# Reshaping a minibinder's interface with HsaB

The target was HsaB, the reductase subunit of a bacterial flavin-dependent monooxygenase.

Target sequence: MTMNPADFRAAMSHHPTAVCVITTTTSEGKAVGMTVGTFTSVSLDPPLVGFFPDKKSTSWPRIAQTGRFCVNLLAENQEEVCRTFARQGPDKFTDVVHRFSEHGLPLVDGAVAHIECSIHSVAEAGDHFLVLGEVDAMTIGRSASPLIFHKGTYAQVAPTARQVA

The starting design, a 68-residue minibinder: MSAREEALRMYAYYFVEIVQDYSKKKGGKQFSKFTSEDKEEVRKKADKLADEFYKEMKKDKKDLFSKR

The two are predicted to dock like this:
């Protein structure tokens, strides 16, 4: 199939995605992370989540090396956190308020939720990988709307209002 | 992209490949159910292959640089 990439992206941009940051702690104790928009719940039993890191990522291999990660579901006011972890380069945590869980995983402060996982399984998925994580712990961080990416820009969830006549 | 970054990307390819190979040999057992020893072995094999890739890239750059 000879799909035009621009047409594919244009069509897919109509599917809103929640912005997440995947974090881990290396064996040297360094916090690392990457922004993804491909996060989803997968299963209740066992409790699984999934995401699709790009094969060009230099962050996913660091997560693979540890076997554990946290999914940080970003809140509507965390666009700068998204940009920080979408950039290449070192020291992504310098200006990001965070703490470490009892299992040593970086937790981005202000996130809607933190989902701590162990790698369940991995596979190839075209120019991406498929990574399933088995959920070890979950915490709802605060009552806030999620950060959304839709049609090439950041967006927020609006209430489906009771004001519908 | 630096040779170190390229080797890191290759680690991910090797890791996924080796996990899938081990899973197949273990009747479809998922990585989360591997023993700690098997998980360590997977990581060590991926490390070794990525390190060999890094060394070959450094060698190739040296050869190109010496062929003026």

The site lay mainly on two stretches of HsaB. One ran from a loop (Lys55 to Thr58) into a helix bearing Trp60, Pro61, Arg62, Ala64 and Gln65. The other comprised the strand residues Ile119 to Glu124, with Phe129 nearby. The binder faced them with two helices and the connecting loop.

Every structure and binding effect here was computed, not measured. Each variant was made from the best design so far, called the incumbent, and compared with it.

## 1. Asp47→Leu

Asp47, in the binder's second helix, only grazed target Gln65. With leucine in its place, the predicted binding outlook was strongly negative, and the starting design stayed.

Leu47 found no lasting partner. Elsewhere, binder Leu8 lost target Thr58, and binder Arg4 came near target Arg62. Repulsion between these positive charges may have contributed.

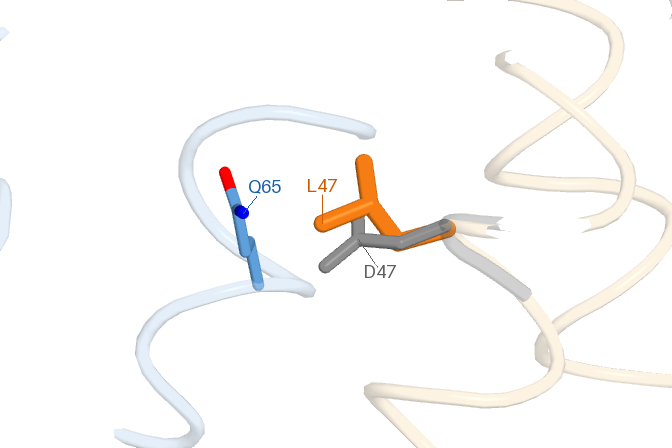
Asp47→Leu beside target Gln65, with the old side chain gray, the new one orange and the target's residues blue. Here and below, any dashes link polar atoms that lie close in one sampled model; the description keeps to bonds found in a majority of the models.

## 2. Phe31→Asn

In the binder's loop, Phe31 rested against target Ile119 and shared a backbone hydrogen bond with target His120. Asparagine was predicted to impair binding severely and was discarded.

The binder could no longer be placed reliably on the target. A small polar amide probably could not replace the ring's hydrophobic contact with Ile119.

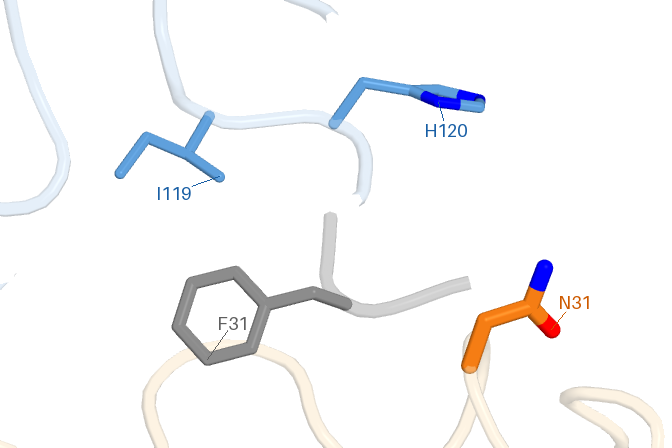
Phe31→Asn, laid onto the earlier design's pose, with target Ile119 and His120.

## 3. Tyr11→Trp

Tyr11, in the binder's first helix, lay against target Pro61, Ala64 and Gln65. The call for tryptophan was that predicted binding went up, and this variant became the incumbent.

Trp11 met the same residues. Its broader ring may have covered this largely nonpolar part of the helix more fully, improving an existing contact without needing a new partner.

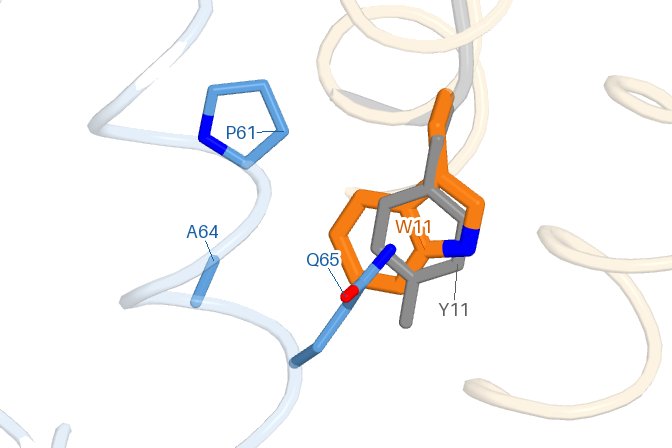
Tyr11→Trp with target Pro61, Ala64 and Gln65.

## 4. Leu8→Ala

In the incumbent, first-helix Leu8 touched target Thr58, Pro61 and Arg62. For this binder, alanine hindered modelled binding, so leucine was retained.

Ala8 just brushed Pro61. Binder Gln20 lost a hydrogen bond to the backbone of target Val122, while binder Ser32 gained one to target His120. A methyl group was probably too short to cover the surface leucine had buried.

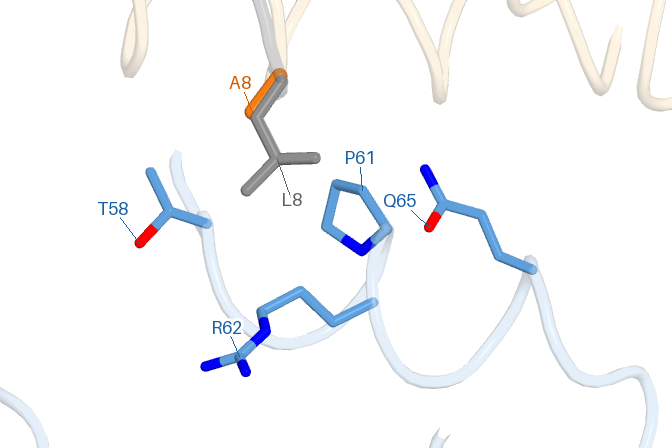
Leu8→Ala with target Thr58, Pro61, Arg62 and Gln65.

## 5. Ala12→Gln and Ser32→Pro

Binder Ala12, in the first helix, sat against target Pro61 and Phe129. In the loop, Ser32 touched target His120 and formed a backbone hydrogen bond with it. Once both replacements were in the sequence, expected affinity was far lower, and neither was kept.

No dependable binding arrangement emerged. Glutamine may have crowded a tight space, while proline restricts the backbone and has no amide hydrogen to donate. Either or both could have been responsible.

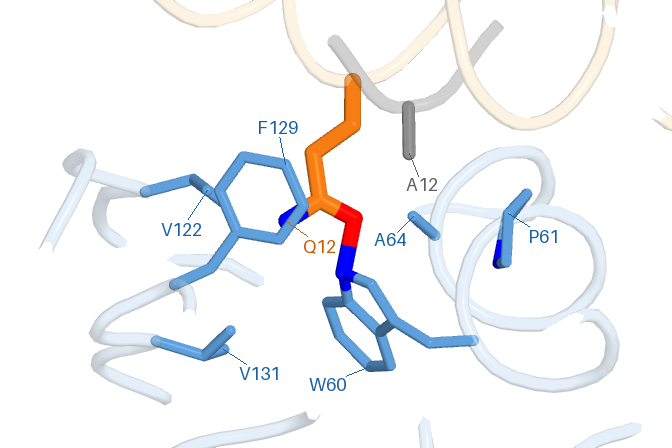
Ala12→Gln with target Trp60, Pro61, Ala64, Val122, Phe129 and Val131.

## 6. Gln30→Glu

Gln30, in the binder's loop, leaned on target His120. The computed outlook for glutamate was about neutral, leaving the incumbent in place.

Glu30 held the same contact, and binder Ser32 gained a hydrogen bond to His120. Neither that bond nor the negative charge brought an evident net benefit.

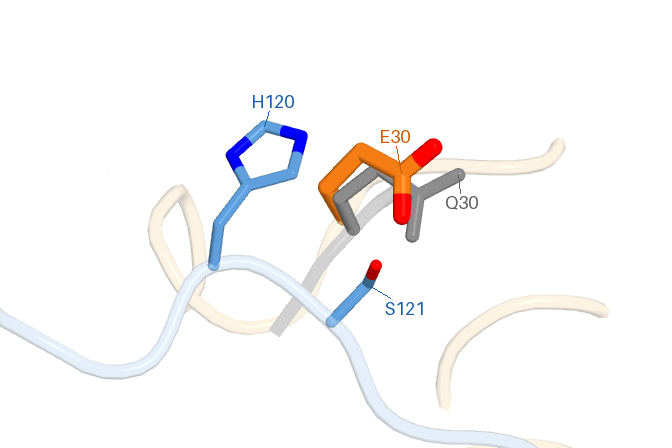
Gln30→Glu with target His120 and Ser121.

## 7. Phe31→Met and Arg43→Phe

Binder Phe31 engaged target Ile119 and His120, while second-helix Arg43 only skimmed target Gln65. The pair hardly moved predicted binding and was not adopted.

Met31 preserved the ring's contacts, and Phe43 settled against Gln65. Binder Ser32 shifted its backbone bond from target His120 to Ile119 and touched target Glu134, while binder Tyr13 met target Phe129. A flexible hydrophobic side chain seemed adequate at position 31, although the two replacements could have offset each other.

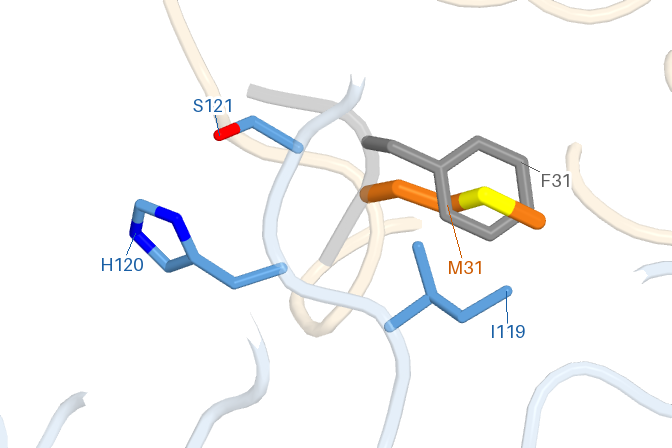
Phe31→Met with target Ile119, His120 and Ser121.

## 8. Gln30→Val and Ser32→Gly

Both binder loop residues touched target His120, with Ser32 also bonding to its backbone. Here the prediction was that binding went up. Both replacements joined Trp11 in the new incumbent.

Val30 still lay against His120. Gly32 kept only the backbone bond, and binder Gln20 lost its hydrogen bond to target Val122, so the contacts did not explain the gain. Valine's preference for an extended backbone or glycine's flexibility might have suited the neighboring target strand, but neither was tested alone.

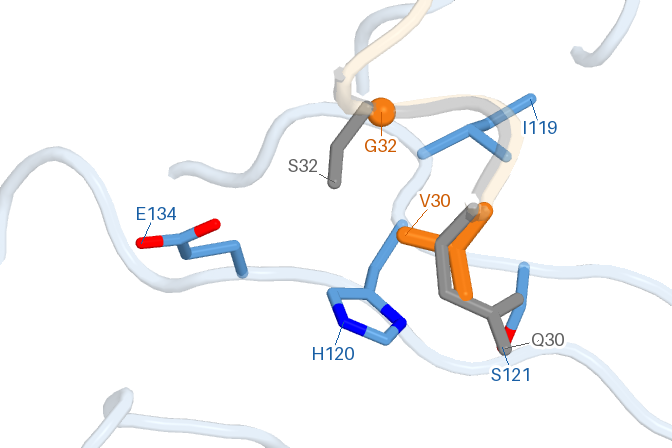
Ser32→Gly and Gln30→Val with target Ile119, His120, Ser121 and Glu134.

## 9. Glu5→Asp and Phe31→Ser

Glu5, early in the binder's first helix, touched target Thr58, and Phe31 still engaged target Ile119 and His120. Together the replacements greatly hindered modelled binding and were dropped.

The binder's placement became uncertain. The earlier asparagine result made the small polar residue at position 31 the likelier cause, though shortening Glu5 may also have mattered.

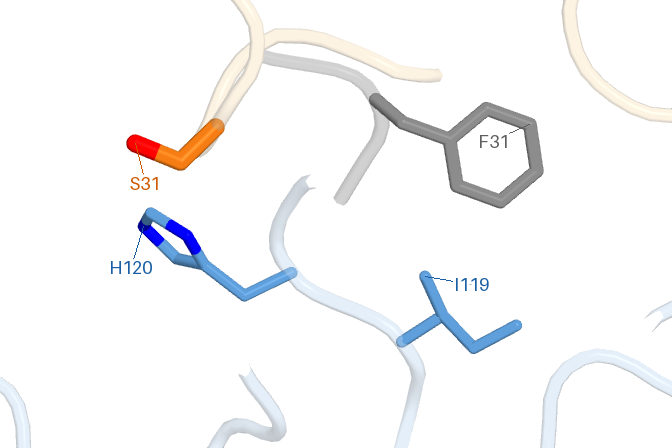
Phe31→Ser, laid onto the earlier design's pose, with target Ile119 and His120.

## 10. Tyr13→Phe and Lys59→Ala

In the incumbent, first-helix Tyr13 touched target Glu124, whereas binder Lys59, in the second helix, had no consistent target contact. With both replacements in, expected affinity was essentially unchanged, and the incumbent stood.

Phe13 lay against target Lys55 and Phe129 instead, and Ala59 stayed out of contact. Losing the hydroxyl apparently exchanged one interaction for others of similar value.

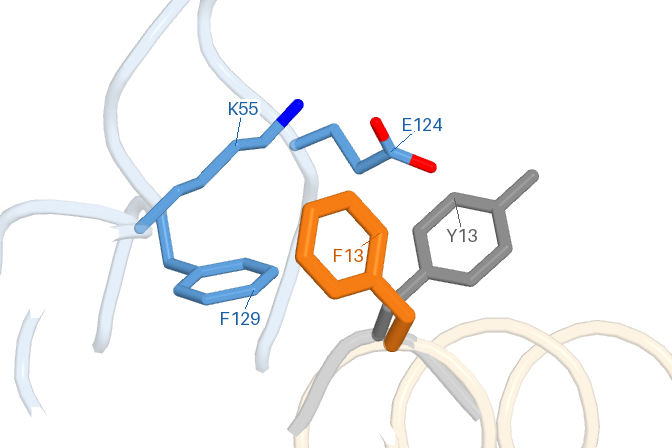
Tyr13→Phe with target Lys55, Glu124 and Phe129.

## 11. Ala12→Ile

Binder Ala12 nestled against target Pro61 and Phe129. The predicted outlook for isoleucine was strongly negative, so alanine remained.

Ile12 kept both partners and added target Trp60, but its neighbors suffered: binder Trp11, Phe15 and Val16 lost target Pro61, Ala64 and Ala123, respectively. The bulky, branched side chain probably wedged the helix away. Crowding would also fit the earlier variant containing Gln12.

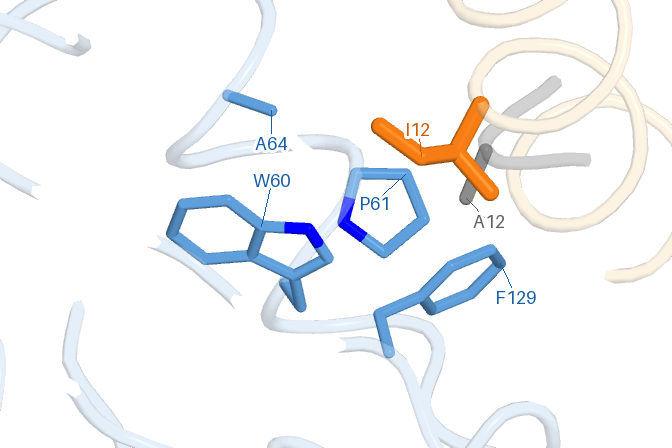
Ala12→Ile with target Trp60, Pro61, Ala64 and Phe129.

## 12. Tyr13→Phe

Binder Tyr13, which touched target Glu124, was now replaced alone. The call was that computed binding stayed flat, and tyrosine was kept.

Phe13 again met target Lys55 and Phe129. This suggested that the hydroxyl was dispensable and that Lys59→Ala had not masked a substantial effect.

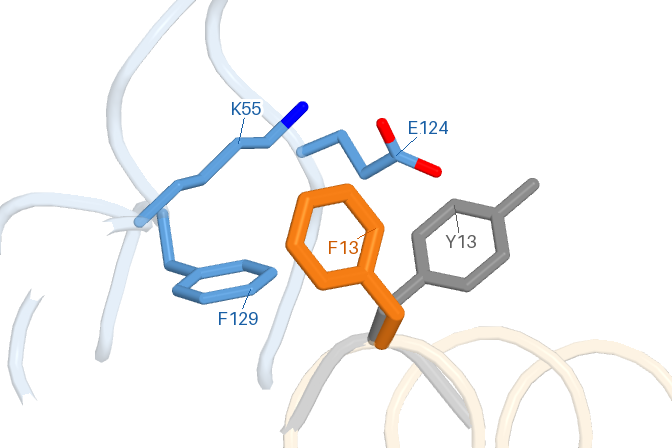
Tyr13→Phe alone, with target Lys55, Glu124 and Phe129.

## 13. Gln20→Val and Arg43→Leu

Gln20, in the binder's first helix, lightly touched target Ala123 and Glu124, while binder Arg43 rested on target Gln65. The pair made little difference to predicted binding and was not carried forward.

Val20 had no persistent partner, and Leu43 only grazed target Ala64 and Gln65. Both positions seemed too peripheral for hydrophobic side chains to bury much surface.

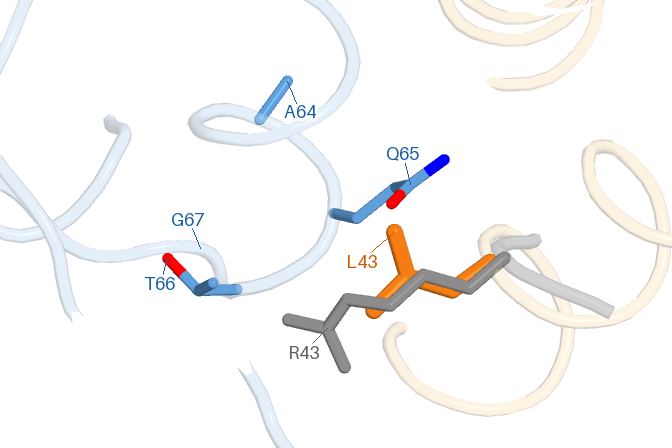
Arg43→Leu with target Ala64, Gln65, Thr66 and Gly67.

## 14. Ser36→Pro

Ser36, early in the binder's second helix, made no sustained contact with HsaB. For this binder, proline was predicted to be binding-neutral, and the incumbent held.

Pro36 likewise stayed clear of the target. Proline is often tolerated near a helix's start, which may explain the lack of a penalty.

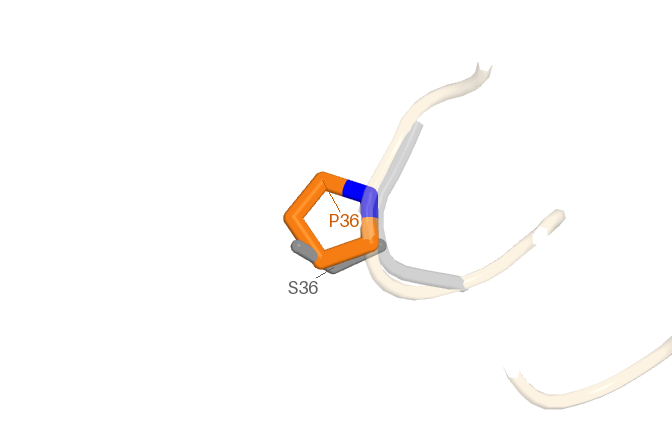
Ser36→Pro, with no target residue close enough to be drawn.

## 15. Phe31→Tyr

Binder Phe31 lay against target Ile119, with its backbone bonded to target His120. Once tyrosine was in the sequence, expected affinity was about the same, so phenylalanine stayed.

Tyr31 preserved both interactions. Set beside the methionine, asparagine and serine variants, this suggested that the position needed a sizeable nonpolar surface and could accommodate an added hydroxyl.

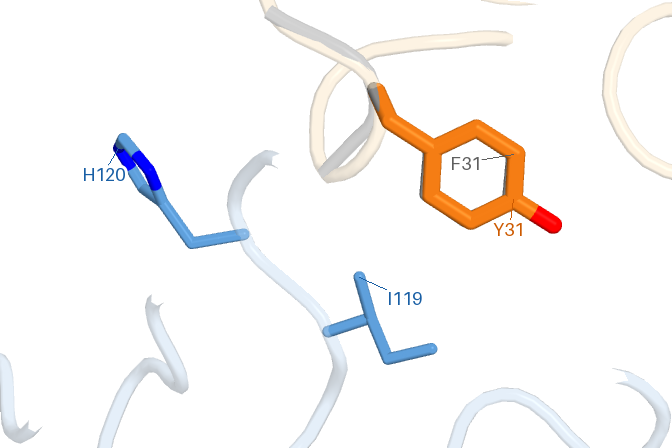
Phe31→Tyr with target Ile119 and His120.

## 16. Leu8→Gln and Val16→Leu

In the binder's first helix, Leu8 touched target Thr58, Pro61 and Arg62, and Val16 touched target Val122, Ala123 and Phe129. The modelled binding outlook for the pair was negative, and both were set aside.

Gln8 only brushed Thr58 and Pro61. Leu16 added target Glu124, but binder Phe15 lost target Ala64 and Val122, and binder Val19 also lost Val122. Polarity at position 8, extra bulk at 16, or both may have loosened the fit.

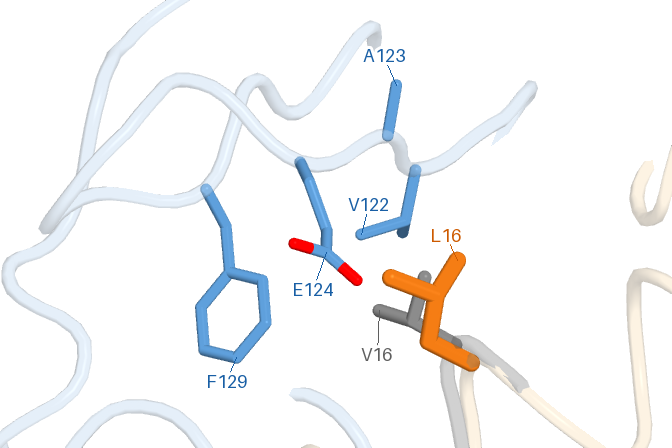
Val16→Leu with target Val122, Ala123, Glu124 and Phe129.

## 17. Met57→Ala

Met57, in the binder's second helix, had no regular partner on HsaB. Alanine left predicted binding much as it was and was not adopted.

Ala57 had no partner either, consistent with a position outside the interface.

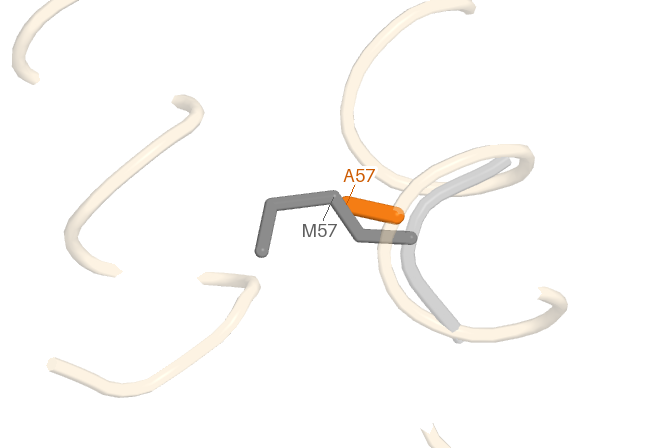
Met57→Ala, with no target residue near enough to be drawn.

## What HsaB wanted from a binder

The best design was variant 8, which carried Tyr11→Trp, Gln30→Val and Ser32→Gly. It was predicted to bind better than the start, with a confidently modelled interface.

Final sequence: MSAREEALRMWAYYFVEIVQDYSKKKGGKVFGKFTSEDKEEVRKKADKLADEFYKEMKKDKKDLFSKR

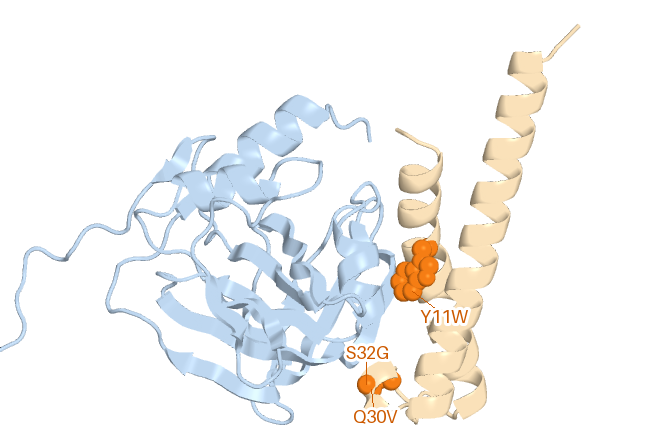
The final complex, with the target pale blue, the binder pale orange and the side chains that differ from the start as orange spheres.

The predictions favored a closely fitted hydrophobic face on the binder's first helix. That meant leucine at 8 and tryptophan at 11 against the target surface around Pro61, and a small alanine at 12 against target Pro61 and Phe129. Binder Phe15, Val16 and Val19 continued this face over target Val122, although none was varied alone.

In the binder's loop, they favored a large, mostly nonpolar residue at 31 against target Ile119, backbone hydrogen bonding to target His120, and valine at 30 paired with glycine at 32. Binder positions 13, 20, 36, 43, 57 and 59 tolerated the replacements tried without clear gain.

The predictions argued against bulk at 12, a small polar residue at 31, alanine at 8 and leucine at 47. Proline at 32, aspartate at 5, glutamine at 8 and leucine at 16 remained suspect, having appeared only in pairs predicted to weaken binding.